A phenylalanine flanked by a leucine and several acidic residues marks this site on the target, a DUF4926 domain-containing protein from Pseudomonadota. The binder is an antibody Fv. All structures and effects on binding described here are computed predictions, not measurements.

Target sequence: MSAMKENDTFQLSRPVEAELIGEHTAVTLPTGTTVAVVLVFGDPTSPEAYEIEAYLPETDRYALATIAARDI

Starting Fv: VH: QVQLVQSGAEVKKPGASVKVSCKASGYTFGGQLLNWMRQAPGQGLEWMGWIQLSGDLTKYADKFQGRVTFTLDTSISTAYMELSRLRSDDTAVYYCARMDYSKRDARSYWGQGTLVTVSS VL: DVVMTQSPLSLPVTLGQPASISCRSSQSLVNSAGNSLLHWYLQKPGQSPQLLIYKASNRASGVPDRFSGSGSGTDFTLKISRVEAEDVGVYYCMQIRYTPWTFGQGTKLEIK

The predicted pose of the binder on its target:
């Protein structure tokens, strides 16, 4: 998997546990959800994890999660 | 409200180990990273590493590799930092912290700190 | 390791006057998106640190607009347009571009 960078978008290949921003309530992002990279953790040439953000149109909310680079 | 509450102060002898707890409330352990930092008396902050709260990612700063272990007990929403083979220069306040850098709501959450004193 | 150097280390300021704190990194902190992964924290007396500025110039949630950050690459500045009593504490710059994440030495701001 190529390293992702800030502002890249991709679709989730599996469900991801996330939090609604501001509320900190749990939400599951289903497979296929489009997410944007907010931050890259670890070595830039070999990232370990990504902070990702998703817009949830049904509720007009945003969700935040961290996902391991190997799980993309 | 998101809170991180840490265990109380500890006094240890050189060569011992210490295990500091960090209990989260106001959110469920998700995939977020929890960082551990320390601050020696009158000194600046030093990053020790992170642990992913619902995954298996762990990163230790090289300086602490081999002496520090981060663990979780997700059933009680609690993270632990254990530092072994303590020396006097390990005397510090130890913090757990979560940092959210989303433009939607950028903020940090820090525990209150745990003083670990290492003296003979 | 990336070395973060702050200046000054001690900053006495008259109430209501501006303050400026410099932070320099030993390596560029710019990522591929053009953002510098440099953050500013304030540790008020007896408290844990709190985030003020993220990615060099963006205010964290709830931070008053008298705080601003600027700079890119290796040279960064935190400015307080009008210092208030609640601004007393130690200011740290922090980089998260490279592990280990590293902090500056801190700048102690005091009202004189």

Numbering is sequential along each chain. That phenylalanine is target F41, and the leucine is target L39.

## Variant 1

Heavy-chain D56, in CDR-H2, forms a salt bridge with target R70. What happens when D56N removes its charge?

Result: Predicted affinity is higher, and D56N joins the baseline. A backbone hydrogen bond to target R70 replaces the salt bridge, suggesting that this contact does not need a negative charge.

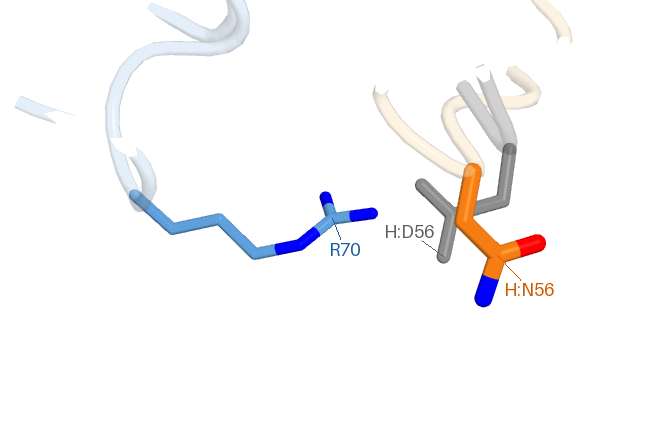
Heavy-chain D56N beside target R70, with the old side chain gray, the new one orange and the target blue. Dashes in these pictures mark polar contacts in a single prediction; the discussion ignores those that don't recur across predictions.

## Variant 2

Heavy-chain W50 rests against target F41, and light-chain A33 against target E6. How does W50H/A33S fare?

Result: It is a much poorer predicted binder. The Fv adopts a different pose, with heavy-chain H50 making no lasting contact and light-chain S33 meeting target T25 and hydrogen-bonding to the A26 backbone. Losing the large ring may unseat the Fv, but the replacements cannot be judged separately.

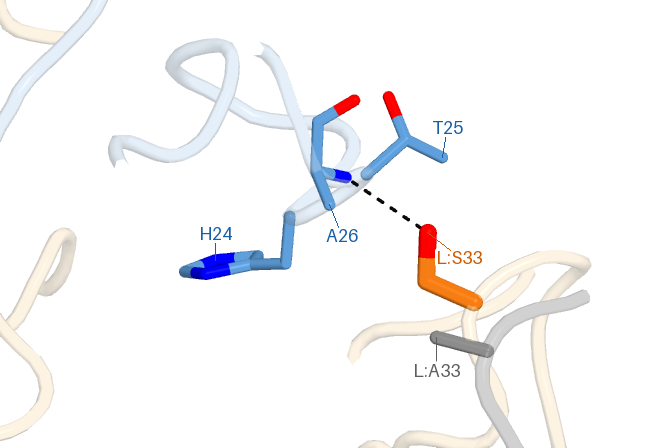
Light-chain A33S with target H24, T25 and A26, the old binder laid onto the new pose.

## Variant 3

Light-chain I96, in CDR-L3, lies against target L39. What does I96A do?

Result: Predicted affinity is far lower. Alanine keeps no stable contact with the target, probably because its methyl group is too short to cover the hydrophobic leucine.

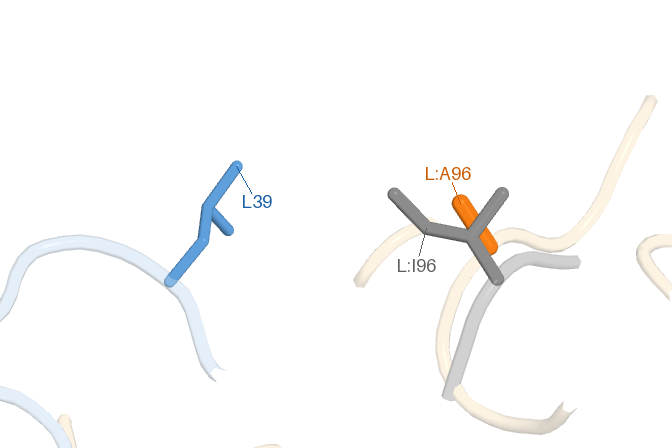
Light-chain I96A beside target L39.

## Variant 4

Light-chain T99, also in CDR-L3, only grazes target G42 and D43. What is the effect of T99S?

Result: The replacement is predicted to be strongly deleterious. Serine makes no persistent contact, and heavy-chain W50 leaves target F41, although heavy-chain Y27 gains contact with target H24. Threonine may help position neighboring binder residues.

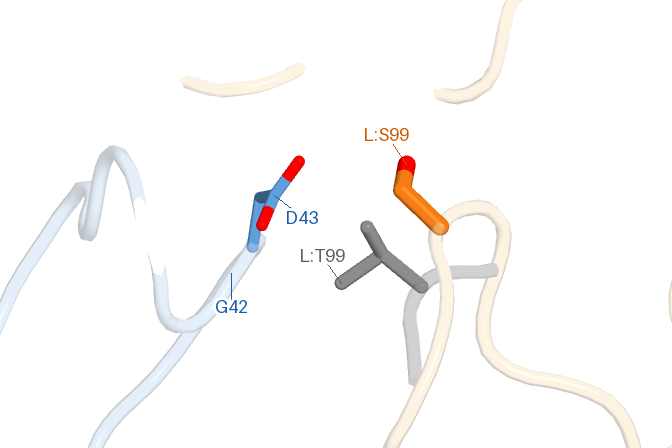
Light-chain T99S with target G42 and D43.

## Variant 5

Heavy-chain L33, in CDR-H1, touches target F41 and T66. How does the shorter side chain of L33V compare?

Result: Predicted affinity is much lower. Valine retains both contacts, and heavy-chain Y27 and T28 now touch target H24 and A26. However, heavy-chain N56 loses its bond to target R70, and light-chain L37 leaves target L39. The interface may shift to accommodate valine, at a cost elsewhere.

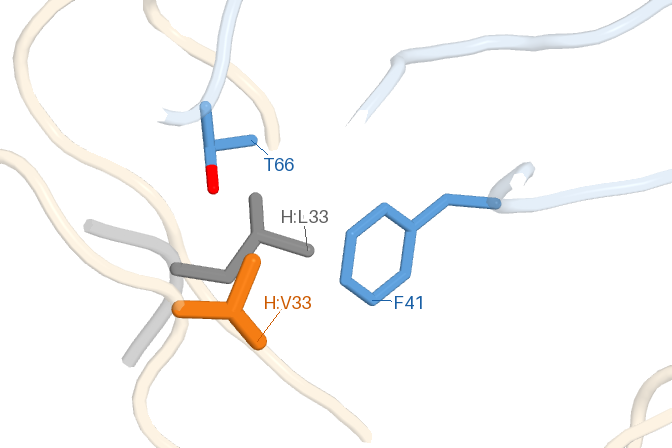
Heavy-chain L33V with target F41 and T66.

## Variant 6

Light-chain T99A removes both the hydroxyl and the methyl of the threonine bordering target G42 and D43. What follows?

Result: This is a far poorer predicted binder. Alanine has no stable target contact. Heavy-chain G31 and Q52 gain contacts with target T66, but heavy-chain W50 parts from target F41 and heavy-chain N56 loses its bond to target R70. Serine also disturbs the tryptophan, so threonine's full branched shape probably matters.

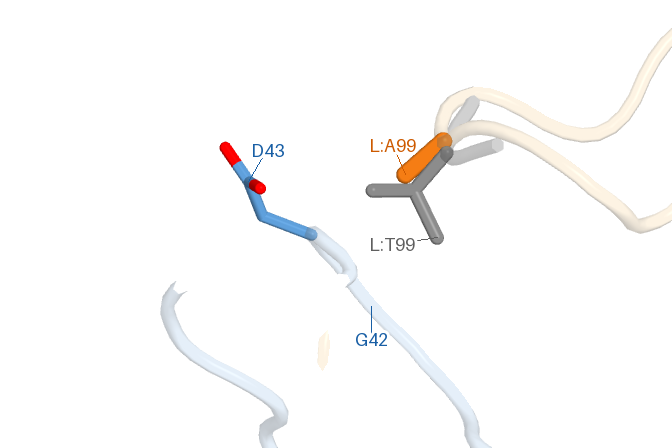
Light-chain T99A with target G42 and D43.

## Variant 7

Heavy-chain Y27 brushes target E19 and H24, while heavy-chain G55 makes a backbone hydrogen bond to target R70. What does Y27L/G55D do?

Result: The pair is predicted to be highly deleterious. Heavy-chain L27 settles against target H24 and heavy-chain T28 engages target E19, but the new aspartate sits near target D71. Heavy-chain W50 and N56 lose their respective contacts with target F41 and R70. Repulsion between the aspartates is plausible, though neither replacement is tested alone.

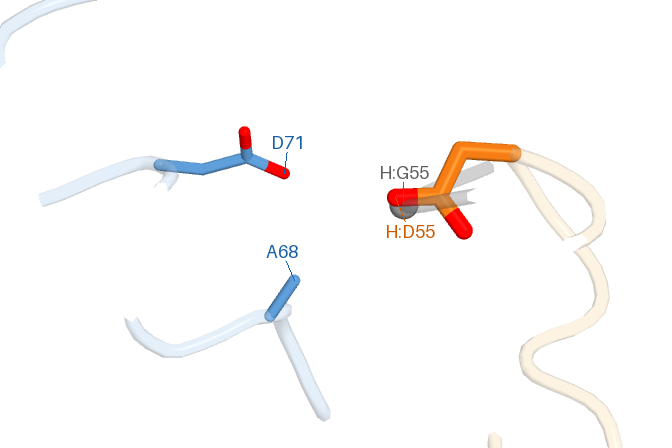
Heavy-chain G55D with target A68 and D71.

## Variant 8

Heavy-chain Q32, in CDR-H1, lightly touches target E19, L64 and T66. Does Q32Y change predicted affinity?

Result: It is predicted to be about neutral, and the baseline stands. Tyrosine hydrogen-bonds to the backbone of target E19 and L64 and lies against E19 and A65. Heavy-chain R107 gains a salt bridge to target E19, while heavy-chain Q52 loses its bond to target T66. Gains and losses may cancel.

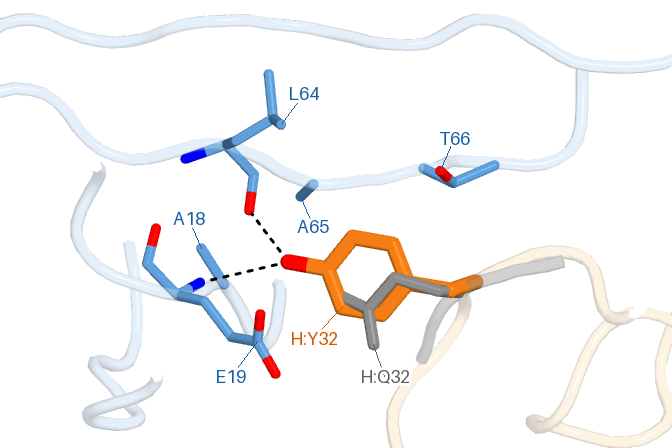
Heavy-chain Q32Y with target E19, L64, A65 and T66.

## Variant 9

Light-chain S32, in CDR-L1, sits against target K5. How does S32N fare?

Result: Predicted affinity is lower. Asparagine touches the same lysine, so the contacts do not explain the decline.

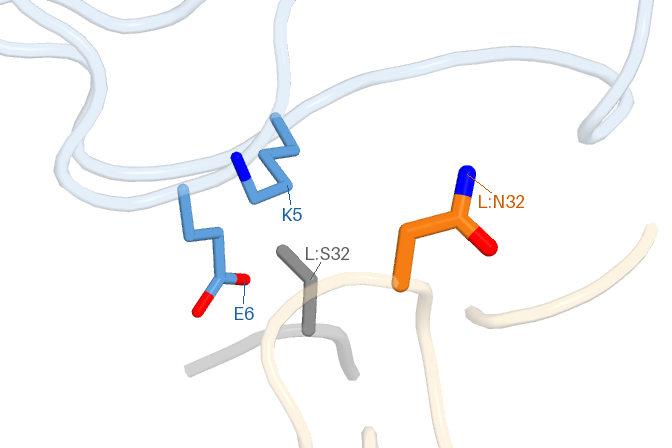
Light-chain S32N with target K5 and E6.

## Variant 10

Heavy-chain K59 forms a salt bridge with target E48. Heavy-chain R98 forms another with target E19 and hydrogen-bonds to target H24. What is the effect of K59Q/R98G?

Result: The variant is a much poorer predicted binder. It cannot be placed reliably on the target, so its contacts are unknown. Removing positive partners from an acidic surface is a likely cause, but each replacement's share is unclear.

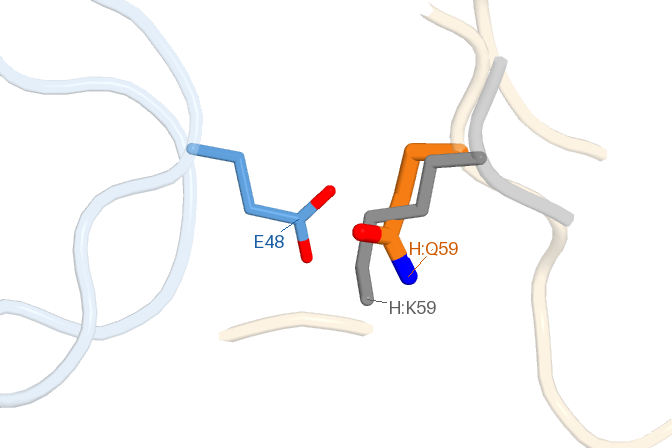
Heavy-chain K59Q beside target E48, the variant laid onto the earlier design's pose.

## Variant 11

Heavy-chain T28 skims target E19 and A26, and heavy-chain L57 leans on target E48. How does T28N/L57Y compare with the baseline?

Result: The combination is predicted to be deleterious. Asparagine grazes target H24 and A26, while tyrosine contacts target E48, A68 and R70 and hydrogen-bonds to the E48 backbone. Heavy-chain G31 also gains a backbone bond to target T66. These added contacts leave the decline unexplained.

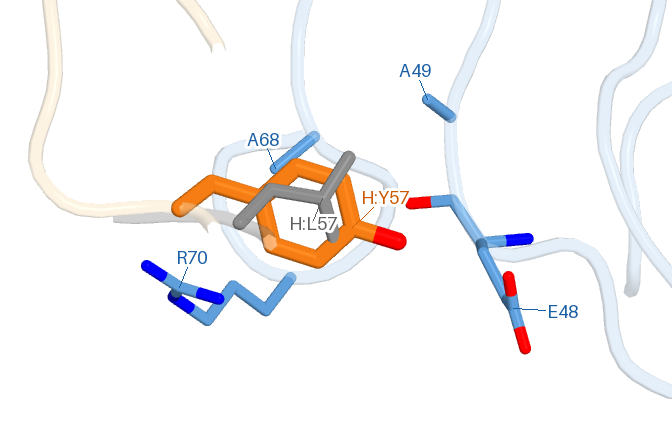
Heavy-chain L57Y with target E48, A49, A68 and R70.

## Variant 12

Heavy-chain Y101, in CDR-H3, lies against target L39. What does Y101L do?

Result: It gives a poorer predicted binder. Leucine still touches target L39 and makes a backbone hydrogen bond to target E51. The flat tyrosine ring may fit better, though the contacts alone do not show this.

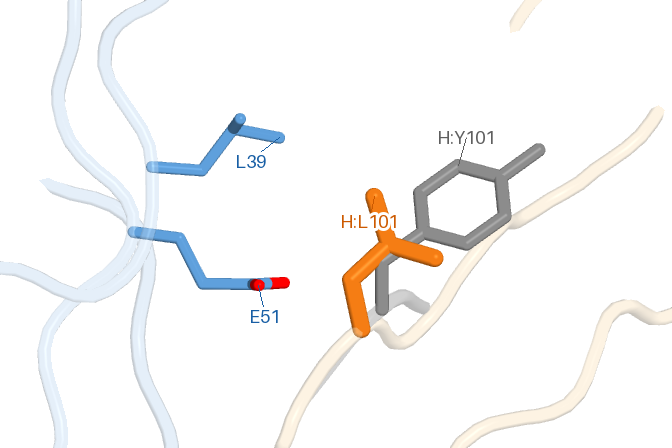
Heavy-chain Y101L with target L39 and E51.

## Variant 13

Heavy-chain K103, in CDR-H3, scarcely reaches target E53. What happens with K103F?

Result: The replacement is predicted to be beneficial and enters the baseline. Phenylalanine lies across target A36, V37, V38 and E53, with a backbone hydrogen bond to E53. Covering this hydrophobic strand probably outweighs the contact that heavy-chain R104 loses with target I21.

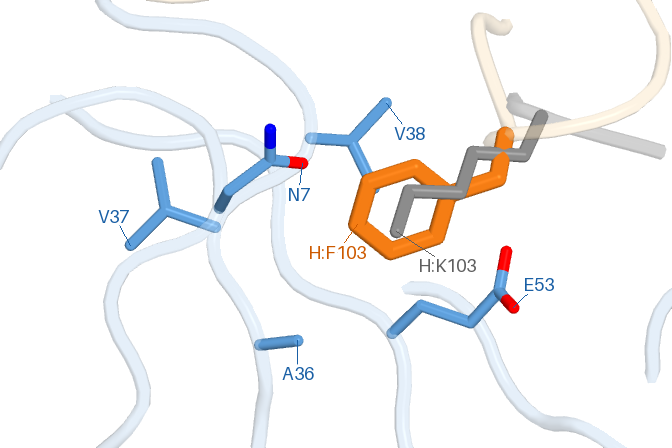
Heavy-chain K103F with target A36, V37, V38 and E53.

## Variant 14

Light-chain A33 now makes only glancing contact with target E6 and N7. How does A33V fare?

Result: Predicted affinity is about the same, so alanine stays. Valine fits more closely against both residues, but light-chain S32 loses its hydrogen bond to the target E6 backbone, perhaps an even trade.

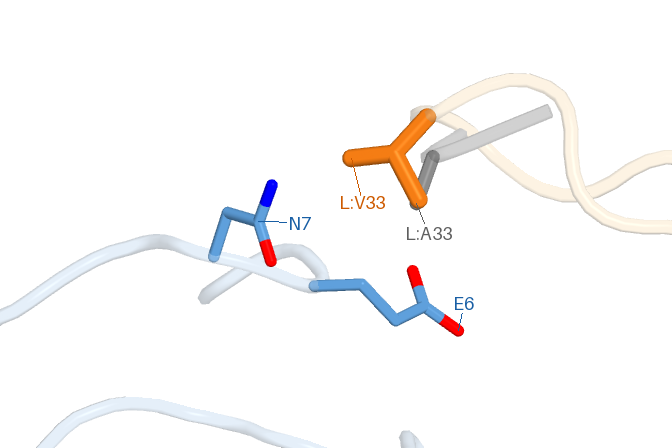
Light-chain A33V with target E6 and N7.

## Variant 15

Heavy-chain W50, in CDR-H2, spans target F41 and E48 in this baseline. What is the effect of W50M?

Result: Predicted affinity is far lower. Methionine keeps target E48 but loses F41, and light-chain contacts around target E6 rearrange. A flexible hydrophobic side chain seems unable to stand in for the broad ring.

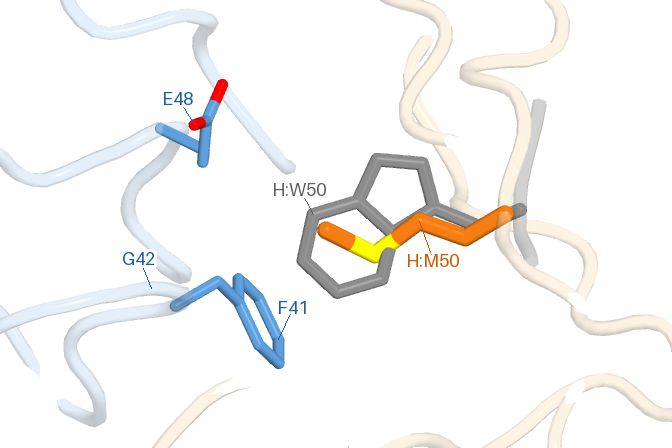
Heavy-chain W50M with target F41, G42 and E48.

## Variant 16

Heavy-chain Q32 now touches and hydrogen-bonds to target E19, and heavy-chain Y109 does the same with target H24. What does Q32R/Y109F do?

Result: This is a better predicted binder and becomes the baseline. Arginine forms a salt bridge with target E51 and a hydrogen bond to target T66, while phenylalanine stays against target H24 without the hydrogen bond. The positive charge may offset repulsion between target E51 and heavy-chain D100, but neither replacement can be credited alone.

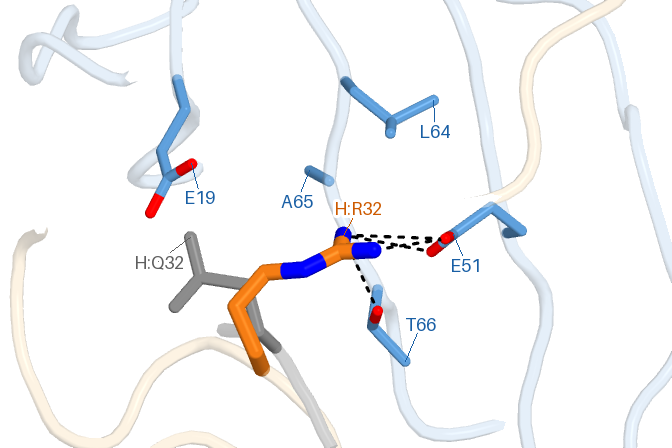
Heavy-chain Q32R with target E19, E51 and T66.

## Variant 17

Light-chain R97, in CDR-L3, rests on target P44. How does R97V compare?

Result: It is predicted to be roughly neutral and is not carried forward. Valine only brushes target G42 and P44, suggesting that the arginine's contact contributes little.

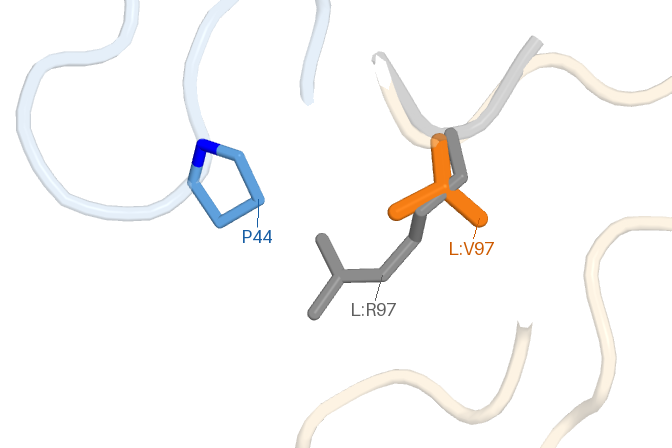
Light-chain R97V beside target P44.

## Variant 18

Heavy-chain W50N puts a small amide in place of the ring touching target F41 and E48. What follows?

Result: The replacement is predicted to be strongly deleterious. Asparagine touches target F41 but loses E48, while heavy-chain Y27 gains contact with target E19. Of the residues tried here, only tryptophan appears broad enough to span both partners.

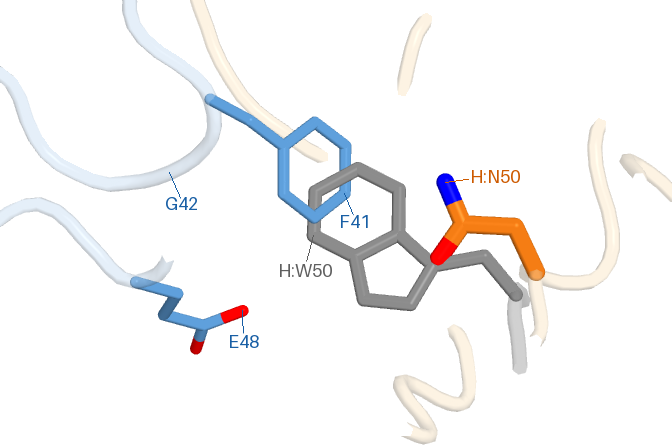
Heavy-chain W50N with target F41, G42 and E48.

## The resulting design

The best design overall is variant 16, carrying heavy-chain Q32R/D56N/K103F/Y109F. Its predicted affinity is far higher than that of the starting Fv, and its interface is modelled with confidence.

Final Fv: VH: QVQLVQSGAEVKKPGASVKVSCKASGYTFGGRLLNWMRQAPGQGLEWMGWIQLSGNLTKYADKFQGRVTFTLDTSISTAYMELSRLRSDDTAVYYCARMDYSFRDARSFWGQGTLVTVSS VL: DVVMTQSPLSLPVTLGQPASISCRSSQSLVNSAGNSLLHWYLQKPGQSPQLLIYKASNRASGVPDRFSGSGSGTDFTLKISRVEAEDVGVYYCMQIRYTPWTFGQGTKLEIK

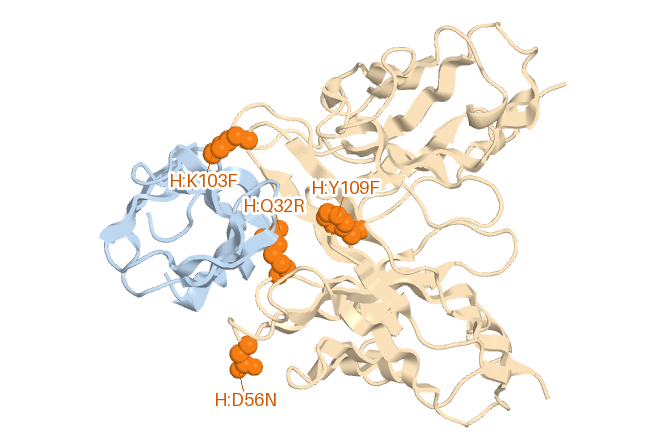
The final complex, with the target pale blue, the binder pale orange and side chains that differ from the start as orange spheres.

The predictions favor generous hydrophobic cover of the target strand from A36 to F41. That means heavy-chain W50 and L33 on target F41, light-chain I96 and heavy-chain Y101 on target L39, and heavy-chain F103 across target A36 to V38. Light-chain T99 appears to support this arrangement indirectly.

Around this core, they favor neutral heavy-chain N56 beside target R70 and small light-chain S32 beside target K5. They also favor positive heavy-chain R32, K59 and R98 facing target E51, E48 and E19, respectively, although that evidence comes from paired replacements. Light-chain positions 33 and 97 tolerate valine.

The predictions argue against shrinking the core side chains, trimming light-chain T99, removing the charges of heavy-chain K59 and R98 together and, less certainly, placing an acid near target D71.